Antibody variants against a Veillonella helix-turn-helix transcriptional regulator

Target sequence: MKKHAKLKGLRNQCDLSQKKVGEQLGITAQAYNSKENGKTQFTYSECLVIRDMLAERLGTTLTIDELFA

Starting antibody Fv: VH: QVQLQQSGPGLVKPSQTLSLTCGISGDSTSFKAYVWNWLRQSPSRGLEWLGRTTLSGGVNNDYAVSMKSRITINPDTSRNQFSLQLNSVTPEDTAVYYCARSINRAGGDPQTYLKVWGRGTLVTVSS VL: QSVLTQPPSASGTPGQRVTISCSGSSSKLENQLVNWYQQVPGKPPKLLIYYDKFRASGVSDRFSGSKSGTSASLAISGLQSEDEADYYCEAFEPSEGEWVFGGGTKLTVL

In silico complex, binder last:
Amino acid sequence: MKKHAKLKGLRNQCDLSQKKVGEQLGITAQAYNSKENGKTQFTYSECLVIRDMLAERLGTTLTIDELFA
Amino acid sequence: QVQLQQSGPGLVKPSQTLSLTCGISGDSTSFKAYVWNWLRQSPSRGLEWLGRTTLSGGVNNDYAVSMKSRITINPDTSRNQFSLQLNSVTPEDTAVYYCARSINRAGGDPQTYLKVWGRGTLVTVSS
Amino acid sequence: QSVLTQPPSASGTPGQRVTISCSGSSSKLENQLVNWYQQVPGKPPKLLIYYDKFRASGVSDRFSGSKSGTSASLAISGLQSEDEADYYCEAFEPSEGEWVFGGGTKLTVL
């Protein structure tokens, strides 16, 4: 499975830990780490939540494709 | 912390135009990163979404079907505000009006939610 | 007439679990994400749950959302007196290209 390198980069730019994003998704930091590294898949609604978190903090628009493709 | 502050007259006569303005403060985030909504609430009709304005390659507005013939929403990025105009009002337009902000989901995806709300302003339509 | 149907009222006693339903007039909710709002009298609506099940920042884990088929549910566990409010569901209606709210549910804490 593909690692989500752009997602990781933008999450770090926003100073968001994997634990913090995991809390928003209702999953553990370890479960989030597996999804971000491409070992397991994000659900569509998880992608939307993450995209919204990052877009709000960056003050810009983001697409699902640019984060998760 | 972003705040939405509404202004406009609280009393409007039938057949006239209802005009409200929503000012945006407390956030330096780009106006174009968000979608700007108007809603209203009355005892008889409940909570209604009226329309929204999105700045994505130009001004793009979406309106509720029931409002399309009478409504205009205008962004004013230079004043960091957006407005509502509702023409030809009747007493059925009496309601608390809200402005609200949602995330701009680029690519036309409609799925969203209303996270930041103004306090609301009561507009009474009466002679 | 609301496209999204909610019971007009619900009630419970402190500590109980209460659920509030939201159903579409057709099977349209299956493909649409549902949001939930709380409204205390005199205040604007406040986002509780978005995209069916995710809690907004600062919302207690006593609130949870779910969706099955044509129906969405908001559950409130450990009911408290401050939960007394109106609750609204909301979703996109693709046939009309607009966002619609349920009629609202007035929750009374006995």

HC and LC mark the antibody's heavy and light chains, each numbered sequentially, and residues without a chain label belong to the target. All structures and outcomes here are predictions from a structural model, and none has been verified by experiment.

The site on this Veillonella regulator centres on a helix running from Y44 to E56, which presents hydrophobic L48 and V49 beside charged R51, D52 and E56. Q24 and L25 on another helix form one flank, and the loop from G59 to T63 forms the other. In the starting design, our first lead, CDR-H3 covers the charged residues, CDR-H1 reaches the loop, and CDR-L2 and the adjoining framework cover V49 and the Q24 flank.

1. The HC R105→T variant is predicted to associate with the target more readily than the current lead. The arginine, in CDR-H3, lies against R51, putting like charges together. Threonine stays against R51 and adds a hydrogen bond through the backbone. Elsewhere, HC D109 forms a salt bridge with R51, HC Y34 meets E56 and HC A106 meets T61. Relief of the repulsion probably lets the loop settle, and this variant becomes the lead.

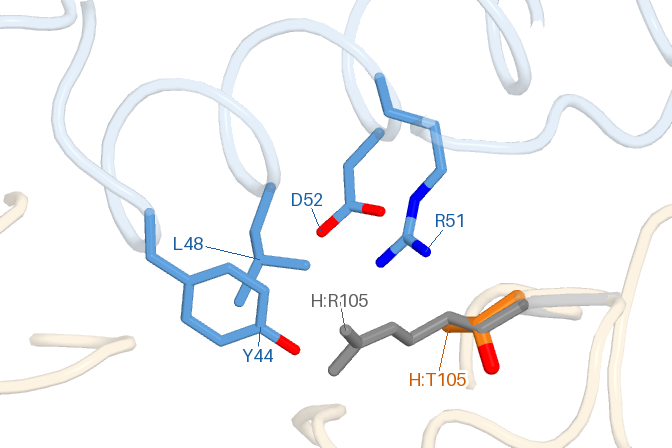
HC R105→T beside Y44, L48, R51 and D52, with the old side chain in gray, the new one in orange and target residues in blue. Only one of the repeated predictions is pictured each time, with dashes for its possible hydrogen bonds; the text counts only contacts that most of the models share.

2. Next comes HC S30→N, which leaves predicted binding essentially unaffected. The CDR-H1 serine only grazes G59, whereas asparagine hydrogen-bonds to its backbone. A bond at the edge of the site may do little more than replace one with water. The lead keeps its serine.

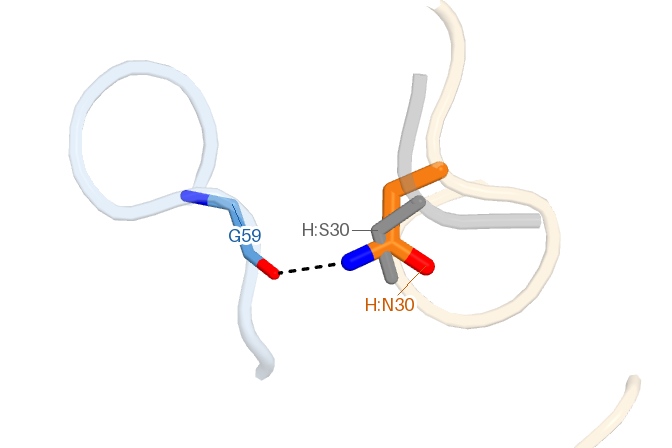
HC S30→N beside target G59.

3. As a result of HC Y113→F, predicted affinity decreases. This CDR-H3 tyrosine rests against D52 and hydrogen-bonds to it. Phenylalanine, lacking the hydroxyl, loses the bond and most of the contact, and the salt bridge from HC K115 to E56 goes too. A bare ring seems a poor partner for the carboxylate, and the tyrosine stays.

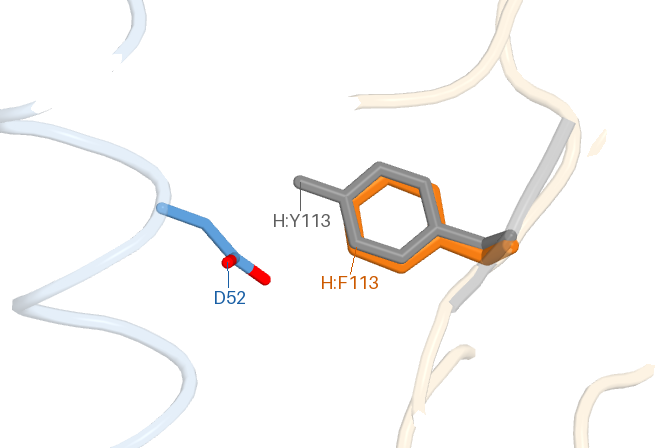
HC Y113→F beside target D52.

4. HC D109→Q comes out as roughly affinity-neutral in the model. The CDR-H3 aspartate's salt bridge with R51 gives way to glancing contacts with Y44, L48, R51 and I64, and HC A106 leaves T61. The bridge apparently contributes little overall, perhaps because pairing charges means stripping water from both. The lead is unchanged.

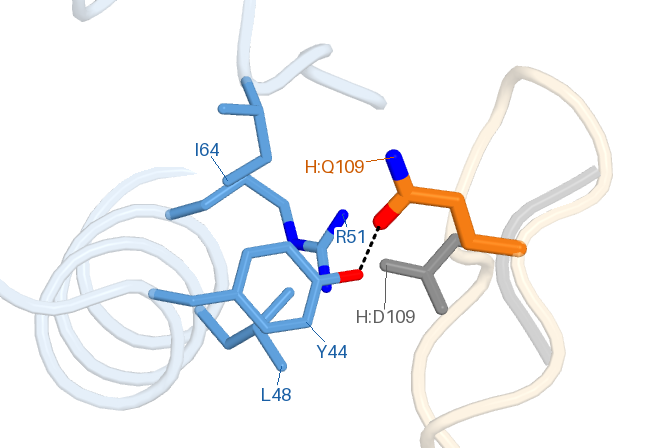
HC D109→Q with target Y44, L48, R51 and I64.

5. Checked in silico, HC K32→R + LC Y50→D looks like a major downgrade. In the lead, the CDR-H1 lysine just brushes T61, while the framework tyrosine hydrogen-bonds to Q24 and lies against V49. The model cannot place this variant on the target with any confidence, so there are no new contacts to read. Putting a carboxylate beside hydrophobic V49 is a plausible cause, but the two mutations cannot be separated. Neither is kept.

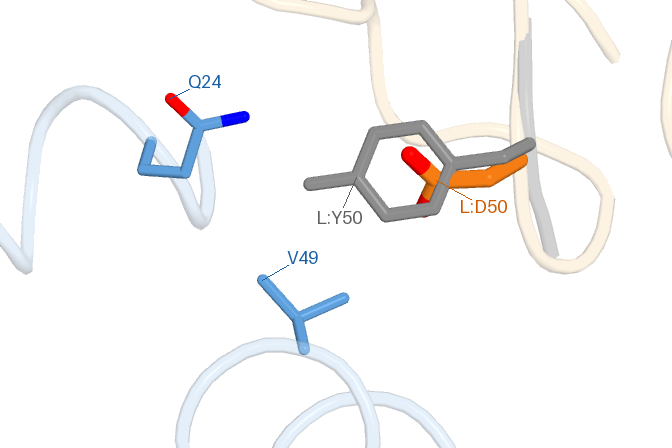
LC Y50→D with target Q24 and V49.

6. The HC N104→R + HC A106→L variant is expected to associate less readily than the current lead. Both CDR-H3 positions touch T61 before and after, and the leucine also reaches T63. However, HC A33 loses G59, HC Y34 loses E56 and HC T105 no longer rests on R51. The combined bulk may prop the heavy chain away from the surface. Both mutations are dropped.

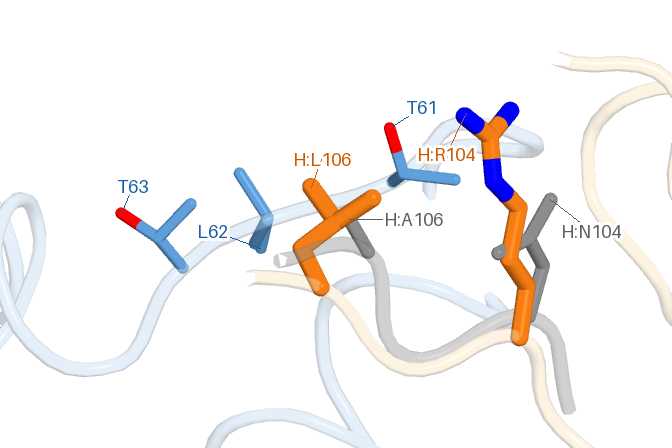
HC N104→R + HC A106→L beside target T61, L62 and T63.

7. Here we examine LC Y50→M, and modelled binding is diminished. Methionine is hydrophobic but has neither ring nor hydroxyl, so the hydrogen bond to Q24 disappears and it only skims Q24 and V49. HC Y34 and HC A106 also lose their contacts with E56 and T61. Hydrophobicity alone seems insufficient here, and the tyrosine remains.

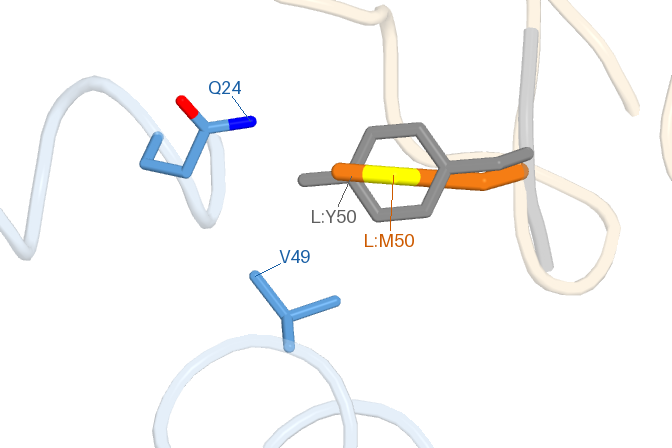
LC Y50→M with target Q24 and V49.

8. With LC F54→N, predicted affinity falls sharply. The CDR-L2 phenylalanine spreads across L25, S45, E46 and V49, spanning both helices. Small, polar asparagine retains only V49, and HC Y113 also loses its packing against D52. The ring's broad coverage probably helps anchor the light chain. The mutation is discarded.

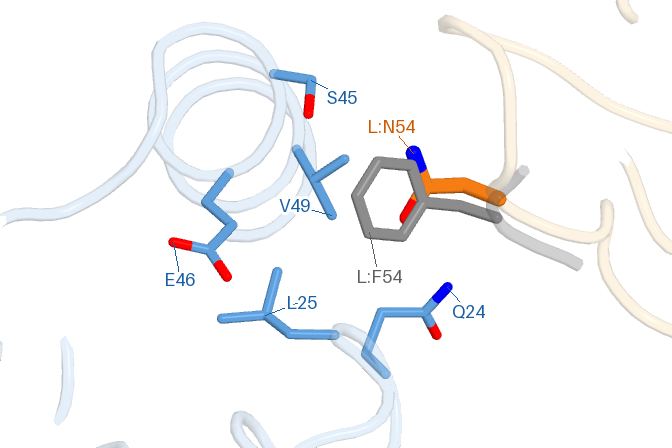
LC F54→N among target Q24, L25, S45, E46 and V49.

9. The model classes HC Y113→M as affinity-reducing. Where tyrosine both hydrogen-bonds to D52 and presses against it, methionine makes only a faint contact. As with phenylalanine, a nonpolar side chain appears to leave the carboxylate short of a donor. The lead stands.

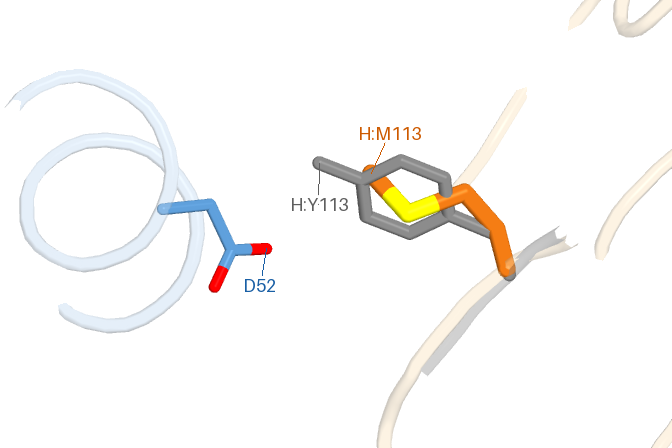
HC Y113→M beside target D52.

10. In silico, LC Y50→R looks like a step down. Arginine can donate hydrogen bonds, yet it makes none to Q24 and has little contact with either Q24 or V49. LC L33 gains Y44, but HC A106 leaves T61, and the hydrogen bonds from HC Y113 to D52 and from LC R55 to Q24 are lost. A flexible side chain probably cannot hold the position as the ring does, so tyrosine is retained.

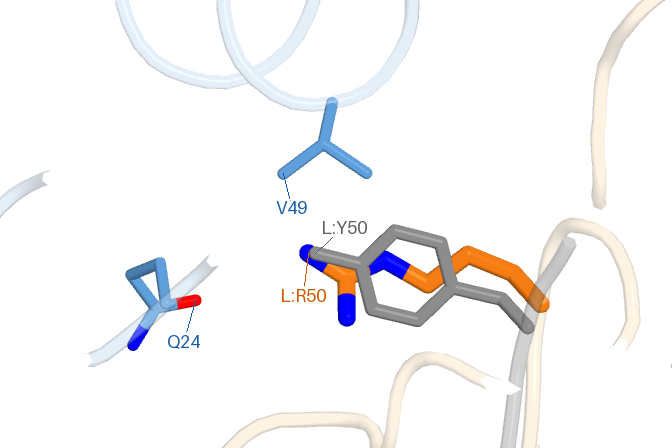
LC Y50→R with target Q24 and V49.

11. The HC D109→V variant is predicted to associate about as readily as the current lead. Valine gives up the salt bridge with R51 and merely brushes Y44. Since both a polar and a hydrophobic replacement are tolerated, this position appears to carry little of the load. The aspartate stays.

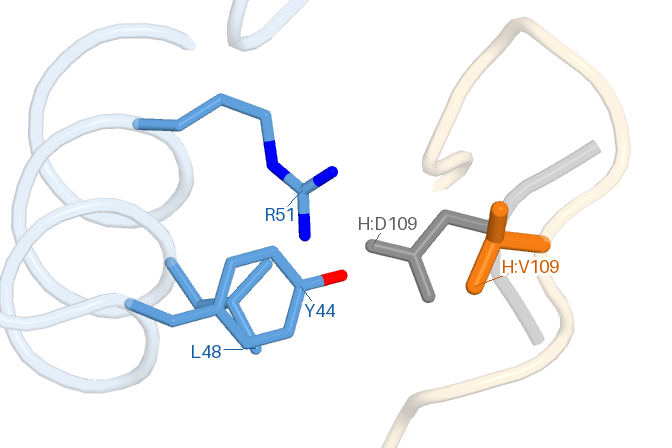
HC D109→V with target Y44, L48 and R51.

12. We turn to HC Y113→H + LC Y50→T, which weakens computed binding. Histidine keeps the hydrogen bond to D52 but not the packing, while threonine loses Q24 and scarcely reaches V49. HC D109 and LC L33 now lie against Y44, and HC Q111 makes a backbone hydrogen bond with R51. Against that, HC Y34 leaves E56, and the salt bridges from HC R101 to E56 and HC D109 to R51 break. The smaller side chains may let the interface shift, though we cannot apportion the loss between them. Neither is carried forward.

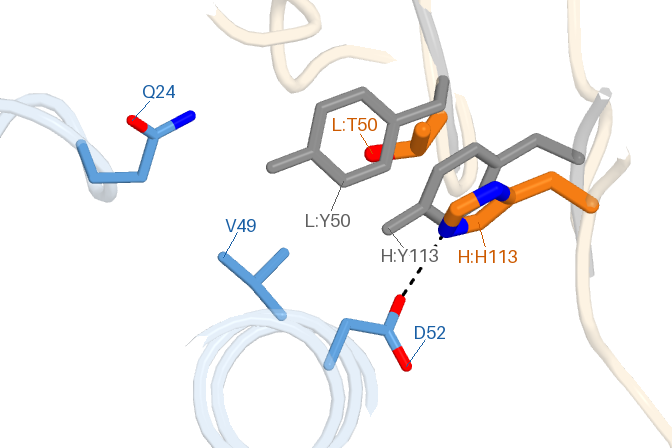
HC Y113→H + LC Y50→T with target Q24, V49 and D52.

13. Following LC K28→N, predicted affinity increases. Neither the lysine nor the asparagine at this CDR-L1 position makes a steady contact with the target, so the contacts do not explain the gain. An effect on loop shape or overall charge is possible but speculative. This variant becomes the lead.

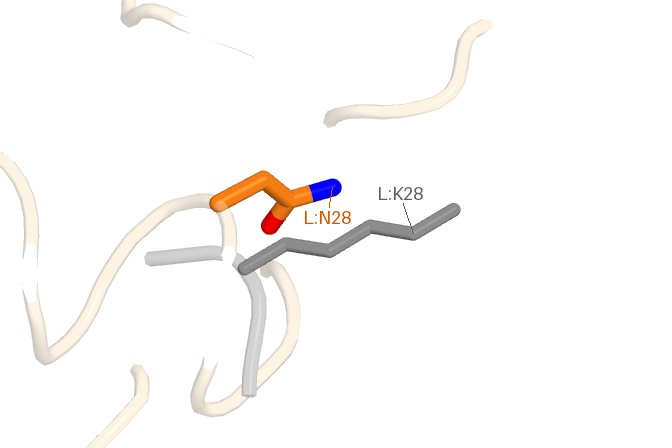
LC K28→N, with no target residue close enough to be drawn.

14. HC I103→L + LC F54→Y registers as affinity-enhancing in the model. In CDR-H3, isoleucine only grazes D52 in the current lead, whereas leucine lies against both D52 and E56. In CDR-L2, tyrosine keeps the ring on L25, S45 and V49, gives up E46 and adds a hydrogen bond to S45. The salt bridge from HC R101 to E56 is lost. Closer packing and the new bond could each contribute, and neither mutation is tested alone. Both enter the lead.

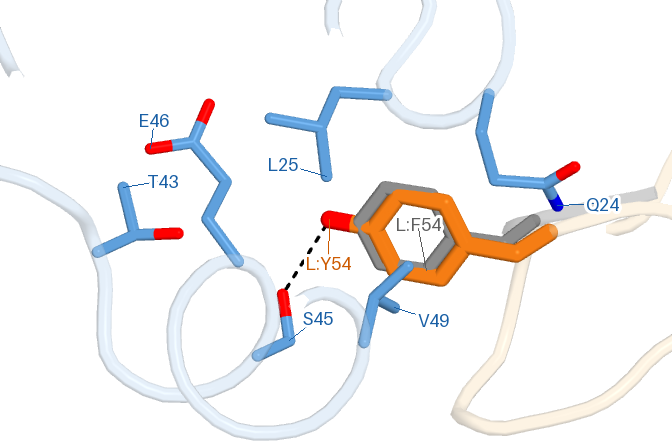
LC F54→Y among target Q24, L25, T43, S45, E46 and V49.

15. Checked computationally, HC T105→P + HC K115→E looks like a large setback. Proline trades threonine's packing against R51 for a backbone hydrogen bond. At the base of CDR-H3, glutamate replaces the lysine's salt bridge to E56 with a close pairing of negative charges, although HC R101 regains its own bridge to E56. Repulsion is the likeliest explanation, but proline may also constrain the loop unfavorably. The lead is kept.

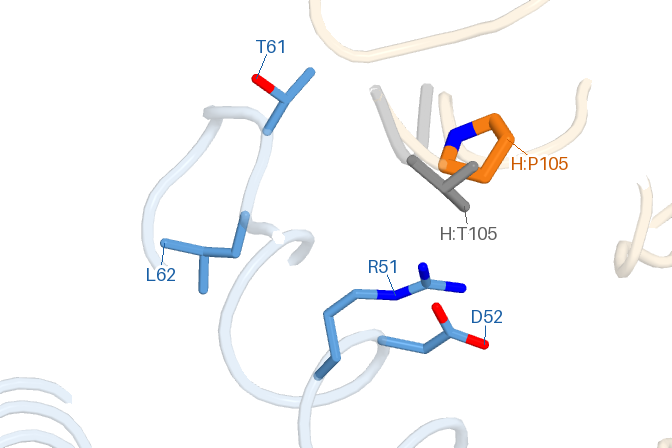
HC T105→P with target R51, D52, T61 and L62.

The best design overall carries HC I103→L + HC R105→T + LC K28→N + LC F54→Y. It is predicted to bind far better than the starting antibody, and its interface is modelled with confidence.

Final antibody Fv: VH: QVQLQQSGPGLVKPSQTLSLTCGISGDSTSFKAYVWNWLRQSPSRGLEWLGRTTLSGGVNNDYAVSMKSRITINPDTSRNQFSLQLNSVTPEDTAVYYCARSLNTAGGDPQTYLKVWGRGTLVTVSS VL: QSVLTQPPSASGTPGQRVTISCSGSSSNLENQLVNWYQQVPGKPPKLLIYYDKYRASGVSDRFSGSKSGTSASLAISGLQSEDEADYYCEAFEPSEGEWVFGGGTKLTVL

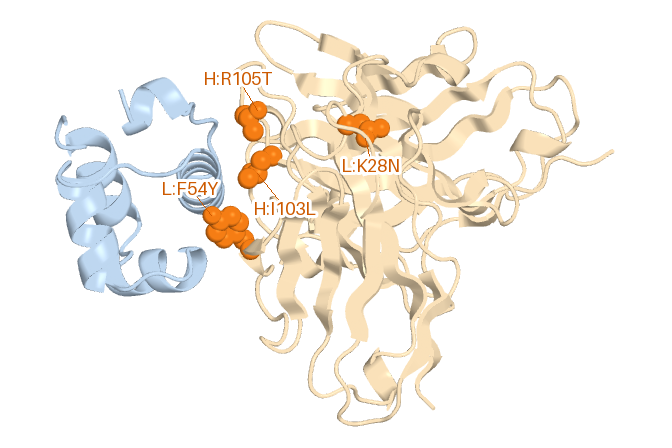
The whole final complex, with the target in pale blue, the antibody in pale orange and side chains that differ from the start as orange spheres.

For this target, the predictions favor aromatic side chains that combine packing with hydrogen bonding: tyrosine at LC 50 for Q24 and V49, tyrosine at HC 113 for D52, and a ring at LC 54 over L25, S45 and V49, tyrosine in the best design. LC Y51, lying across L48, V49 and D52, follows the same pattern, though it is never varied. Along the charged stretch, they favor neutral threonine at HC 105 beside R51, and the best design places leucine at HC 103 and lysine at HC 115 against E56. Asparagine at LC 28 is favored for reasons that remain unclear, while HC 30 and HC 109 tolerate the changes tried. The predictions argue against like charges facing R51 or, probably, E56, against enlarging HC 104 and HC 106 together, and against giving up the aromatic anchors or the hydroxyl that meets D52.